# Editing an antibody against an iron-hydroxamate transporter subunit

The target is the iron-hydroxamate transporter substrate-binding subunit from Enterobacteriaceae: MKRGARPLLLTTLIDPRHMLVFGPNSLFQEILDEYGIPNAWQGETNFWGSTVVSIDRLAAYKDVDVLCFDHDNSKDMDALMATPLWQAMPFVRAGRFQRVPAVWFYGATLSAMHFVRILDNAIGGKA

The starting antibody Fv, with its heavy (H:) and light (L:) chains each numbered sequentially: VH: QVQLVQSGAEVKKPGASVKVSCKASGFTFVNVYINWMRQAPGQGLEWMGWINVERGEITYADKFQGRVTFTLDTSISTAYMELSRLRSDDTAVYYCARLDFLGIIIEKDYWGQGTLVTVSS VL: DVVMTQSPLSLPVTLGQPASISCRSSQSLEDSEGISLLHWYLQKPGQSPQLLIYLASLRYSGVPDRFSGSGSGTDFTLKISRVEAEDVGVYYCMQMYGPPWTFGQGTKLEIK

Co-folded model of the target and the binder:
């Protein structure tokens, strides 16, 4: 059982320079609360419970775990990950970044159950 | 391939109702908002509302509140829009759409072909 | 409700010349990070609308680079650097800040 779990940043890539970040009013927050995992994003969010951030803003997150929901833009994510800027990110250098399967971000029970499975695999199978 | 196929054109008299269908294929009809828009002849687009298929949550635009009903038949992956108490200014092409609000490839933008509803008195 | 106002409503353009379309919102469309939640659509004759530009300035997949978007807050511009015959249609801005989702009136681009 994890006590004092490291904050988690939930993201997905929009384009080569922008990420979507999910905040406390997103679908995922109830699950994070159940696991005792703090959400690393505590800023304001849009109607969707998320916000768009530039990639360079992520460099400010030093002691966090990062999950990135992967979708059919995986080649764009591959290209970003090959850049020196990405490889220098604190969470990347610390081995705290993972790509995970996509979850529909605006769903309810079925999406939440899918996220629980993803989170269990990411915590239990951390590489 | 993703498709939204709408029912055919309708001609109605004032005071009647119309029900437009929107059949989805090529994606899982659960994780989606189905948006309804209309476009009067020679005029711009107007959002009528949406339905979250997984949650069953509906939002109607204020202009249509009380006259429009969105329903689903998930067994055949179909959304419906019914507009009642039709007036001549309800003559328009009606679209269903899955919109990509934030440019996220997961929910690529797809529109139905449109359904012309003509209300003639 | 957020009101979206486009100008011009009719835009005749000579082939190969630039075109510019303005869109103004009744309130700021910026999120907390300063990203403007505005999209541009093109509806070609006889077709359903197609997404061109998202988040004010980002080209959607498959959109030619002669299309560009700019602006922030309440004032936005769509530019076509060199108009081609296939660019004919009606251009709409649409705000994605919050429901109800609202469109501009449309700008009909024609070749003169």
């Amino acid at each position: 059982m994890k006590r004092g779990a490291r904050p988690l940043l939930l993201t997905t890539l929009i384009d080569p320079r922008h990420m979507l970040v999910f905040g406390p009013n997103s679908l995922f927050q109830e699950i994070l609360d159940e696991y005792g995992i703090p959400n690393a994003w505590q800023g304001e969010t849009n109607f969707w419970g998320s916000t768009v951030v530039s990639i360079d803003r992520l460099a400010a997150y030093k002691d966090v775990d990062v999950l990135c929901f992967d979708h059919d833009n995986s080649k764009d994510m591959d290209a970003l990950m090959a850049t020196p800027l990405w490889q220098a990110m604190p969470f990347v250098r610390a081995g705290r970044f993972q790509r995970v399967p996509a979850v529909w971000f605006y769903g309810a029970t079925l999406s939440a159950m899918h996220f629980v499975r993803i989170l269990d695999n990411a915590i239990g199978g951390k590489a | 391939q993703v498709q939204l196929v709408q029912s055919g054109a309708e001609v109605k008299k004032p005071g009647a109702s119309v029900k437009v269908s929107c059949k989805a294929s090529g994606f899982t009809f659960v994780n989606v908002y189905i948006n309804w828009m209309r476009q009067a002849p020679g005029q711009g687009l107007e959002w009528m509302g949406w339905i979250n298929v997984e949650r069953g949550e509906i939002t109607y635009a204020d202009k249509f509140q009380g006259r429009v009903t969105f329903t689903l038949d998930t067994s055949i992956s179909t959304a419906y829009m019914e507009l009642s108490r039709l007036r001549s200014d309800d003559t328009a092409v009606y679209y269903c759409a899955r919109l990509d609000f934030l440019g996220i490839i997961i929910e690529k933008d797809y529109w139905g072909q449109g359904t012309l509803v003509t209300v003639s008195s | 409700d957020v009101v979206m106002t486009q100008s011009p409503l009719s835009l005749p353009v000579t082939l190969g010349q630039p075109a510019s379309i303005s869109c103004r919102s009744s309130q700021s469309l910026e999120d907390s990070e300063g990203i403007s939640l505005l999209h541009w659509y093109l509806q070609k004759p006889g077709q359903s609308p197609q997404l061109l530009i998202y988040l004010a300035s980002l080209r959607y997949s498959g959109v030619p680079d002669r299309f560009s978007g700019s602006g922030s807050g309440t004032d936005f511009t769509l530019k076509i650097s060199r108009v081609e015959a296939e660019d004919v249609g009606v251009y709409y801005c649409m705000q994605m800040y919050g429901p109800p989702w609202t469109f501009g009136q449309g700008t009909k681009l024609e070749i003169k």

All structures and binding effects described here are predicted by computation, not measured.

Trial 1. Is the H:V32L variant worth pursuing for binding? Prediction: No, it binds far worse than the starting design, which remains the parent, the design that new edits build on. H:V32, in CDR-H1, only grazes target W104, and the leucine variant cannot be placed reliably on the target. So slight a contact does not explain the loss, though a longer side chain may crowd its own loop.

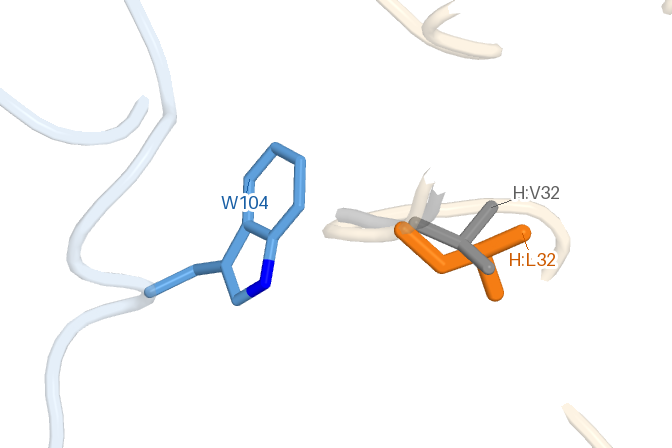
H:V32L beside target W104, laid onto the parent's pose, with the old side chain gray, the new one orange and the target blue. Throughout, dashed lines are the polar contacts of just the one model drawn; the text goes by what most predictions agree on, which may be fewer bonds.

Trial 2. Is H:E54D + H:R55K + H:E107K + L:I35G worse at binding than the parent? Prediction: Yes, worse, and the parent stays. In CDR-H2, H:E54 hydrogen-bonds to the target backbone at A108, L110 and S111, while H:R55 rests against target G107 and A108. H:E107 in CDR-H3 hydrogen-bonds to target W104, and L:I35 in CDR-L1 touches target V52. The edits shorten an acid, exchange a base, reverse a charge and remove a hydrophobic side chain. The resulting pose is uncertain, and the cost cannot be assigned to any one edit.

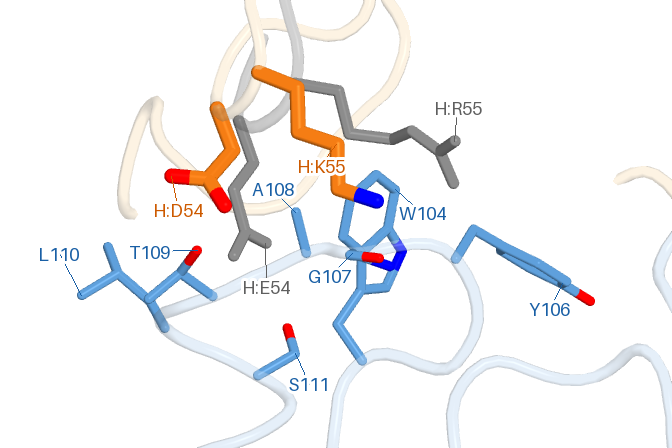
H:E54D + H:R55K on the parent's pose, with target W104 and Y106 through S111.

Trial 3. Is binding preserved in H:E54I + H:R55Q + L:S32K + L:L58Q? Prediction: No, it is greatly reduced, and the edits are dropped. The isoleucine side chain cannot make the hydrogen bonds of H:E54, and glutamine removes the charge of H:R55. In the parent, L:S32 in CDR-L1 hydrogen-bonds to the backbone of target E44, and L:L58 in CDR-L2 lies against target H18. The variant has no dependable pose, and changes on either chain could contribute.

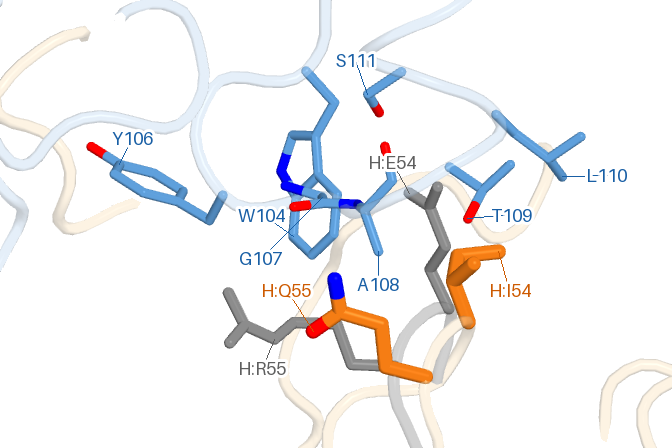
H:E54I + H:R55Q on the parent's pose, near target W104 and Y106 through S111.

Trial 4. Is H:E107L worth pursuing for binding? Prediction: No, it binds far worse, so the parent is kept. H:E107 both touches and hydrogen-bonds to target W104. Leucine offers a nonpolar surface but cannot accept a hydrogen bond, and no clear pose emerges. With the rest of CDR-H3 as it stands, the polar contact may help hold the loop in place.

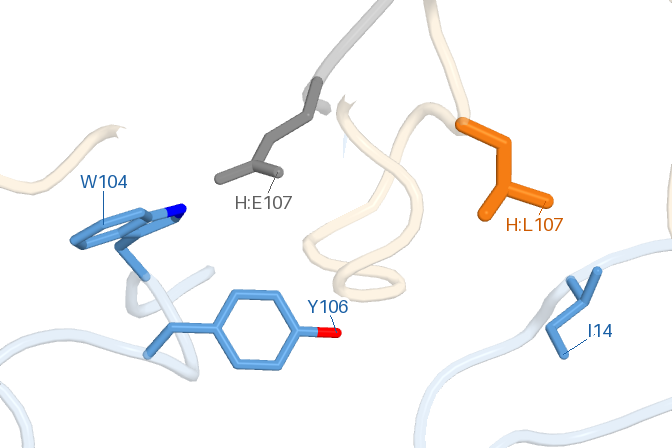
H:E107L on the parent's pose, with target I14, W104 and Y106.

Trial 5. Does H:N31D + H:E54S + H:R55K + L:E33Y bind worse than the parent? Prediction: Yes, far worse, and none of it carries forward. L:E33 in CDR-L1 lies against target W41 and the T51–V53 strand, forming a salt bridge with target R57 that tyrosine cannot replace. Serine is probably too short to stand in for H:E54, and H:N31D puts a CDR-H1 charge beside target W104. These possible costs cannot be separated from each other or from H:R55K, and the new contacts are uncertain.

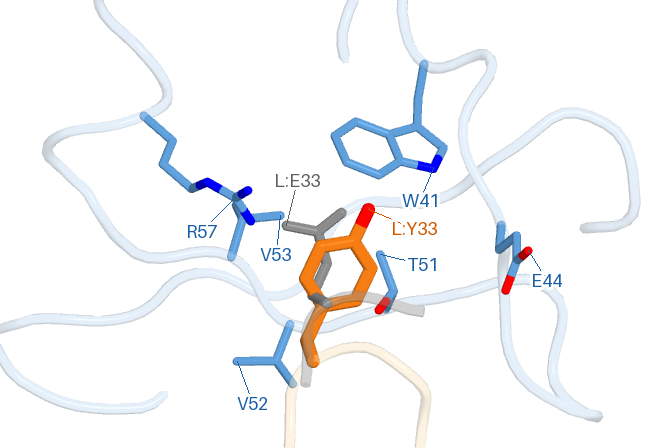
L:E33Y with target W41, E44, T51, V52, V53 and R57.

Trial 6. Is binding preserved in H:I105P? Prediction: Yes, essentially preserved, though without a gain the parent stays. H:I105 in CDR-H3 contacts target D72 and N73, whereas proline only brushes target I14. Elsewhere, H:F101 picks up target Y106 and L:Y54 gains a hydrogen bond to target D15. Meanwhile L:S32 loses its bond to the backbone of target E44, and L:E33 loses target V52. The gains and losses appear to balance.

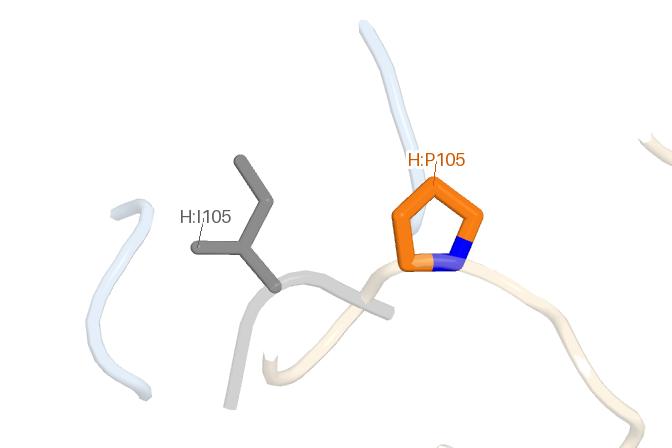
H:I105P with the parent laid onto the variant's pose and no target residue close enough to draw.

Trial 7. Is H:E54N worth pursuing for binding? Prediction: No, it binds far worse and is set aside. H:E54 sits where the target's loop at G107 enters the A108–S111 helix, bonding to the backbone there and to the S111 side chain. The first turn of a helix exposes backbone NH groups and carries a partial positive charge, a natural home for a carboxylate. Asparagine is shorter and neutral, which may be why the variant finds no convincing pose.

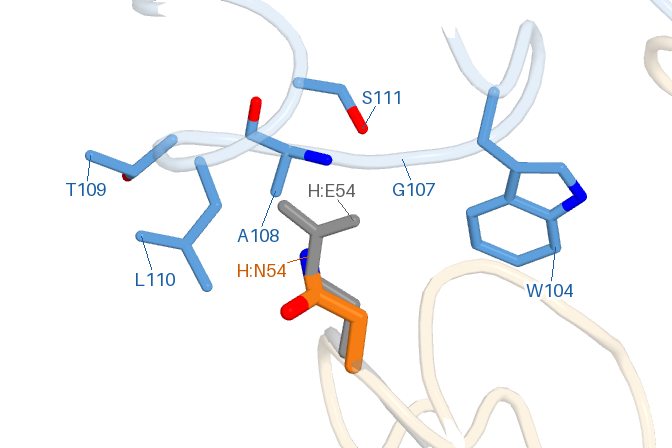
H:E54N on the parent's pose, with target W104 and G107 through S111.

Trial 8. Is H:Y33W worse at binding than the parent? Prediction: Yes, far worse, so tyrosine stays. H:Y33 in CDR-H1 nestles among target W48, W104 and Y106. Tryptophan is also aromatic, but it is bulkier and lacks the hydroxyl. The variant's placement is unresolved; a plausible reading is that the larger ring does not fit this cluster.

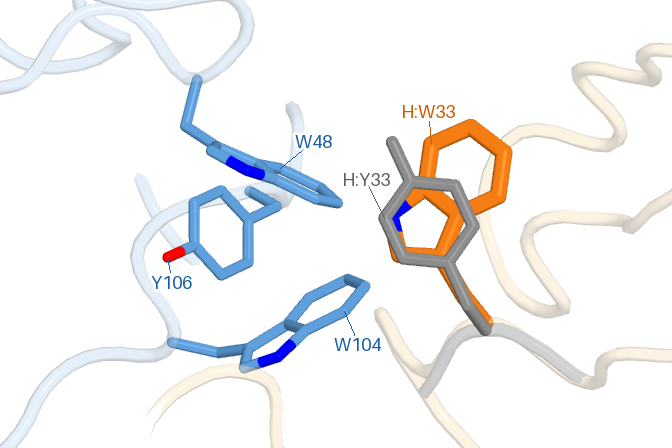
H:Y33W on the parent's pose, among target W48, W104 and Y106.

Trial 9. Is binding preserved in L:W101Y? Prediction: No, it is sharply reduced, and the parent stands. L:W101 in CDR-L3 leans on target F47 and W48, a hydrophobic stretch of loop. Tyrosine keeps an aromatic ring but adds a hydroxyl, which is costly to bury without a partner. That could be the trouble here, although there is no trustworthy pose to check it against.

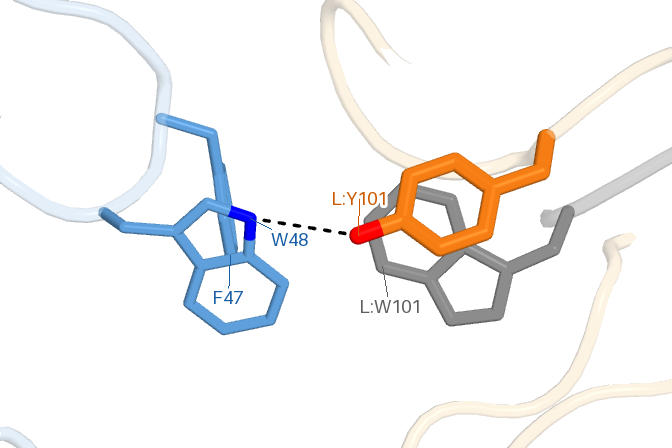
L:W101Y beside target F47 and W48.

Trial 10. Is L:M96Y worth pursuing? Prediction: Not for binding, which is about unchanged, so methionine stays. Both side chains at this CDR-L3 position make only glancing contact with target W48, and in the variant H:L102 loses touch with target L20. The added ring seems to find little new surface to cover.

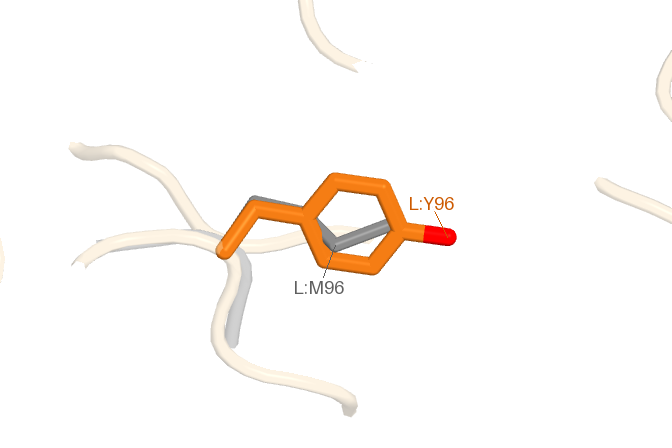
L:M96Y, with no target residue near enough to be drawn.

Trial 11. Does H:E54Y bind worse than the parent? Prediction: Yes, far worse, and glutamate is retained. A bulky neutral ring replaces the carboxylate bonded to target A108, L110 and S111, leaving the pose in doubt. Together with H:E54N, this suggests that the ability to hydrogen-bond is not enough: the helix end probably selects for charge and shape too.

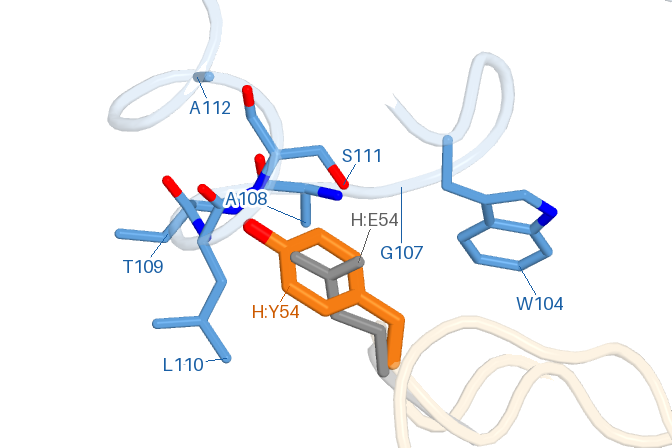
H:E54Y on the parent's pose, with target W104 and G107 through A112.

Trial 12. Is binding preserved in L:L37M? Prediction: Yes, essentially preserved, and the parent is unchanged. L:L37 in CDR-L1 skims target N46, while methionine skims both N46 and W48. Exchanging similar hydrophobic side chains seems to matter little where contact is this light.

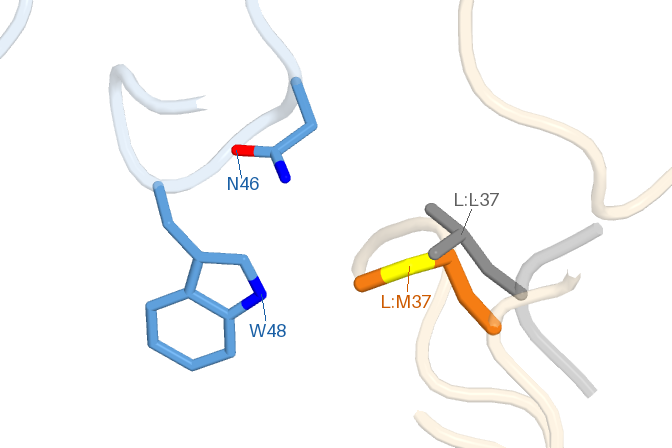
L:L37M near target N46 and W48.

Trial 13. Is H:N52V worth pursuing for binding? Prediction: No, it binds worse and is not kept. H:N52 in CDR-H2 sits against target W104 and hydrogen-bonds to the backbone of target Y106. Valine is similar in size, but its side chain has no polar group. Its contacts cannot be established, so the missing bond is a likely cause rather than a demonstrated one.

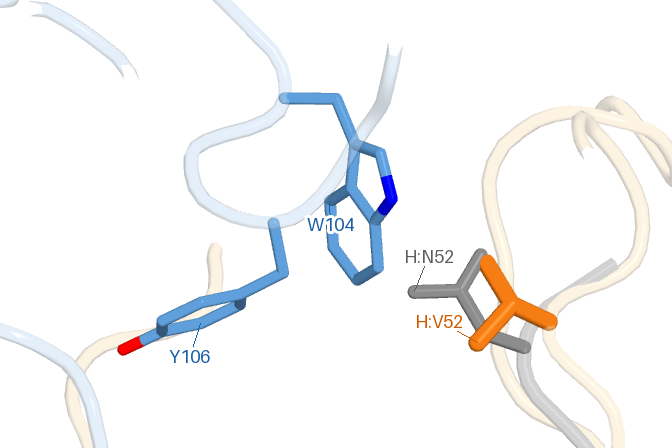
H:N52V with target W104 and Y106.

Trial 14. Is H:F27Y + H:E54N + L:E33D + L:W101Y worse at binding than the parent? Prediction: Yes, far worse, so the parent continues. H:E54N at the helix end and L:W101Y by target F47 and W48 each carry a large predicted cost alone. L:E33D keeps its charge but shortens the reach toward target R57, and H:F27 in CDR-H1 has no consistent target contact to lose. The variant has no settled pose, and the effects of those last two edits remain unknown.

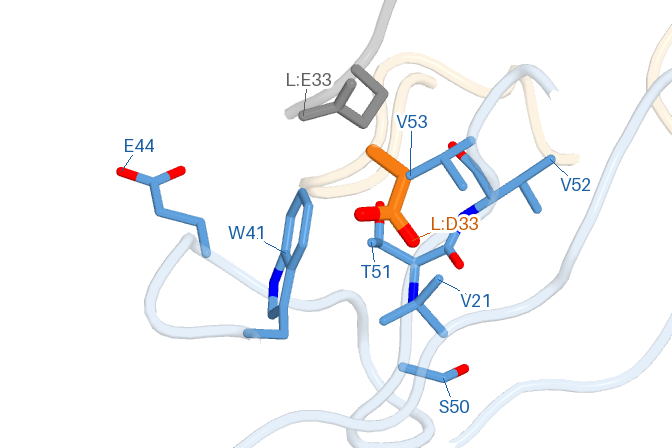
L:E33D on the parent's pose, with target V21, W41, E44 and S50 through V53.

Trial 15. Is binding preserved in L:W101F? Prediction: Preserved and greatly improved, making this variant the new parent. Tryptophan contacts target F47 and W48, while phenylalanine keeps only W48. Other contacts appear, however: H:I104 with target L20, H:I106 with target A102, and added packing between L:D31 and target T51. L:E33 gives up target V52. The smaller ring may let the wider interface settle more snugly. Since tyrosine differs from phenylalanine only by its hydroxyl, that group is the likely liability in trial 9.

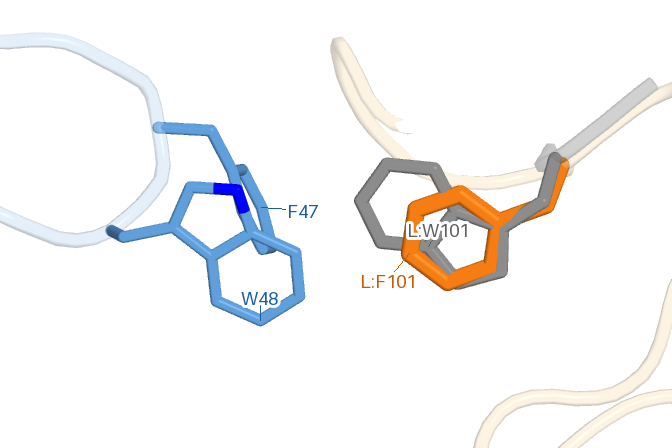
L:W101F beside target F47 and W48.

Trial 16. Is H:L102I + H:G103A + H:E107L + L:G34D worth pursuing for binding? Prediction: Yes, it binds better than the L:W101F parent and replaces it. The pose shifts, and CDR-H3 changes partners. Where H:L102 meets target L20 and W48, H:I102 meets target F22 and H71. H:G103 hardly reaches target I14, but H:A103 rests on target F22 and hydrogen-bonds through its own backbone to target Y106. H:L107 lies against target H71, giving up the glutamate's bond to W104. Neither L:G34 nor L:D34, in CDR-L1, makes a lasting target contact. Elsewhere, H:N31 gains a hydrogen bond to target S111, H:F101 reaches target Y106, and H:I104 trades target F105 for W48. Packing is lost between H:I106 and target A102, and between L:D31 and target T51. No single edit can take the credit. H:E107L has a large predicted cost in trial 4, so its effect probably depends on the surrounding edits and the pose.

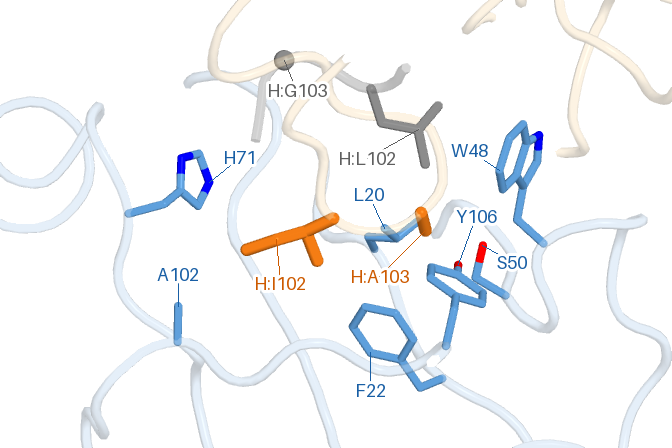
H:L102I + H:G103A with the parent laid onto the new pose, among target L20, F22, W48, S50, H71, A102 and Y106.

The best design overall carries H:L102I + H:G103A + H:E107L + L:G34D + L:W101F. It is predicted to bind far better than the start, and its interface is modelled with confidence.

Its sequence is: VH: QVQLVQSGAEVKKPGASVKVSCKASGFTFVNVYINWMRQAPGQGLEWMGWINVERGEITYADKFQGRVTFTLDTSISTAYMELSRLRSDDTAVYYCARLDFIAIIILKDYWGQGTLVTVSS VL: DVVMTQSPLSLPVTLGQPASISCRSSQSLEDSEDISLLHWYLQKPGQSPQLLIYLASLRYSGVPDRFSGSGSGTDFTLKISRVEAEDVGVYYCMQMYGPPFTFGQGTKLEIK

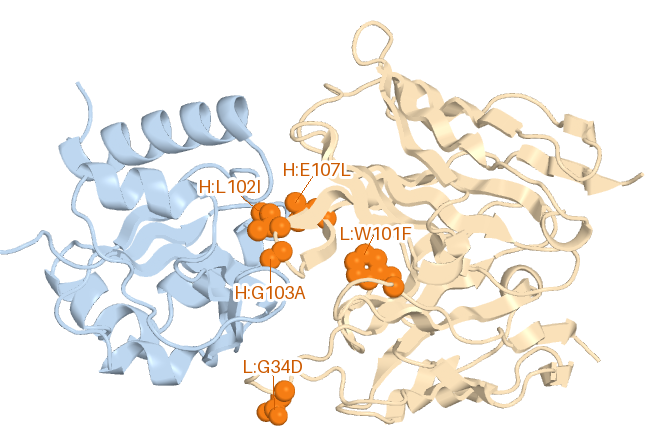
The whole final complex, with the target pale blue, the binder pale orange and the side chains that differ from the start as orange spheres.

So what does this target want from a binder? At the start of its A108–S111 helix, the predictions favor the glutamate H:E54, with H:N52 and H:R55 bonding to the nearby target backbone. Around target F47, W48, W104 and Y106, they favor aromatic rings of a particular size: H:Y33 over tryptophan, and L:F101 over tryptophan or tyrosine. H:W50 and H:F101 also line this surface, though neither is varied here.

In CDR-H3, the predictions favor the nonpolar set H:I102, H:A103 and H:L107 against target F22 and H71, with the caveat that it is only tested as a group, alongside L:G34D. The final model also has salt bridges from L:E33 to target R57 and from H:K108 to target D72, whose individual worth is untested.

The predictions argue against neutral replacements for H:E54, valine in place of H:N52, extra bulk at H:V32 or H:Y33, a hydroxyl on L:F101, and H:E107L alone in the starting design. H:I105P, L:M96Y and L:L37M are tolerated in that design but bring no predicted gain.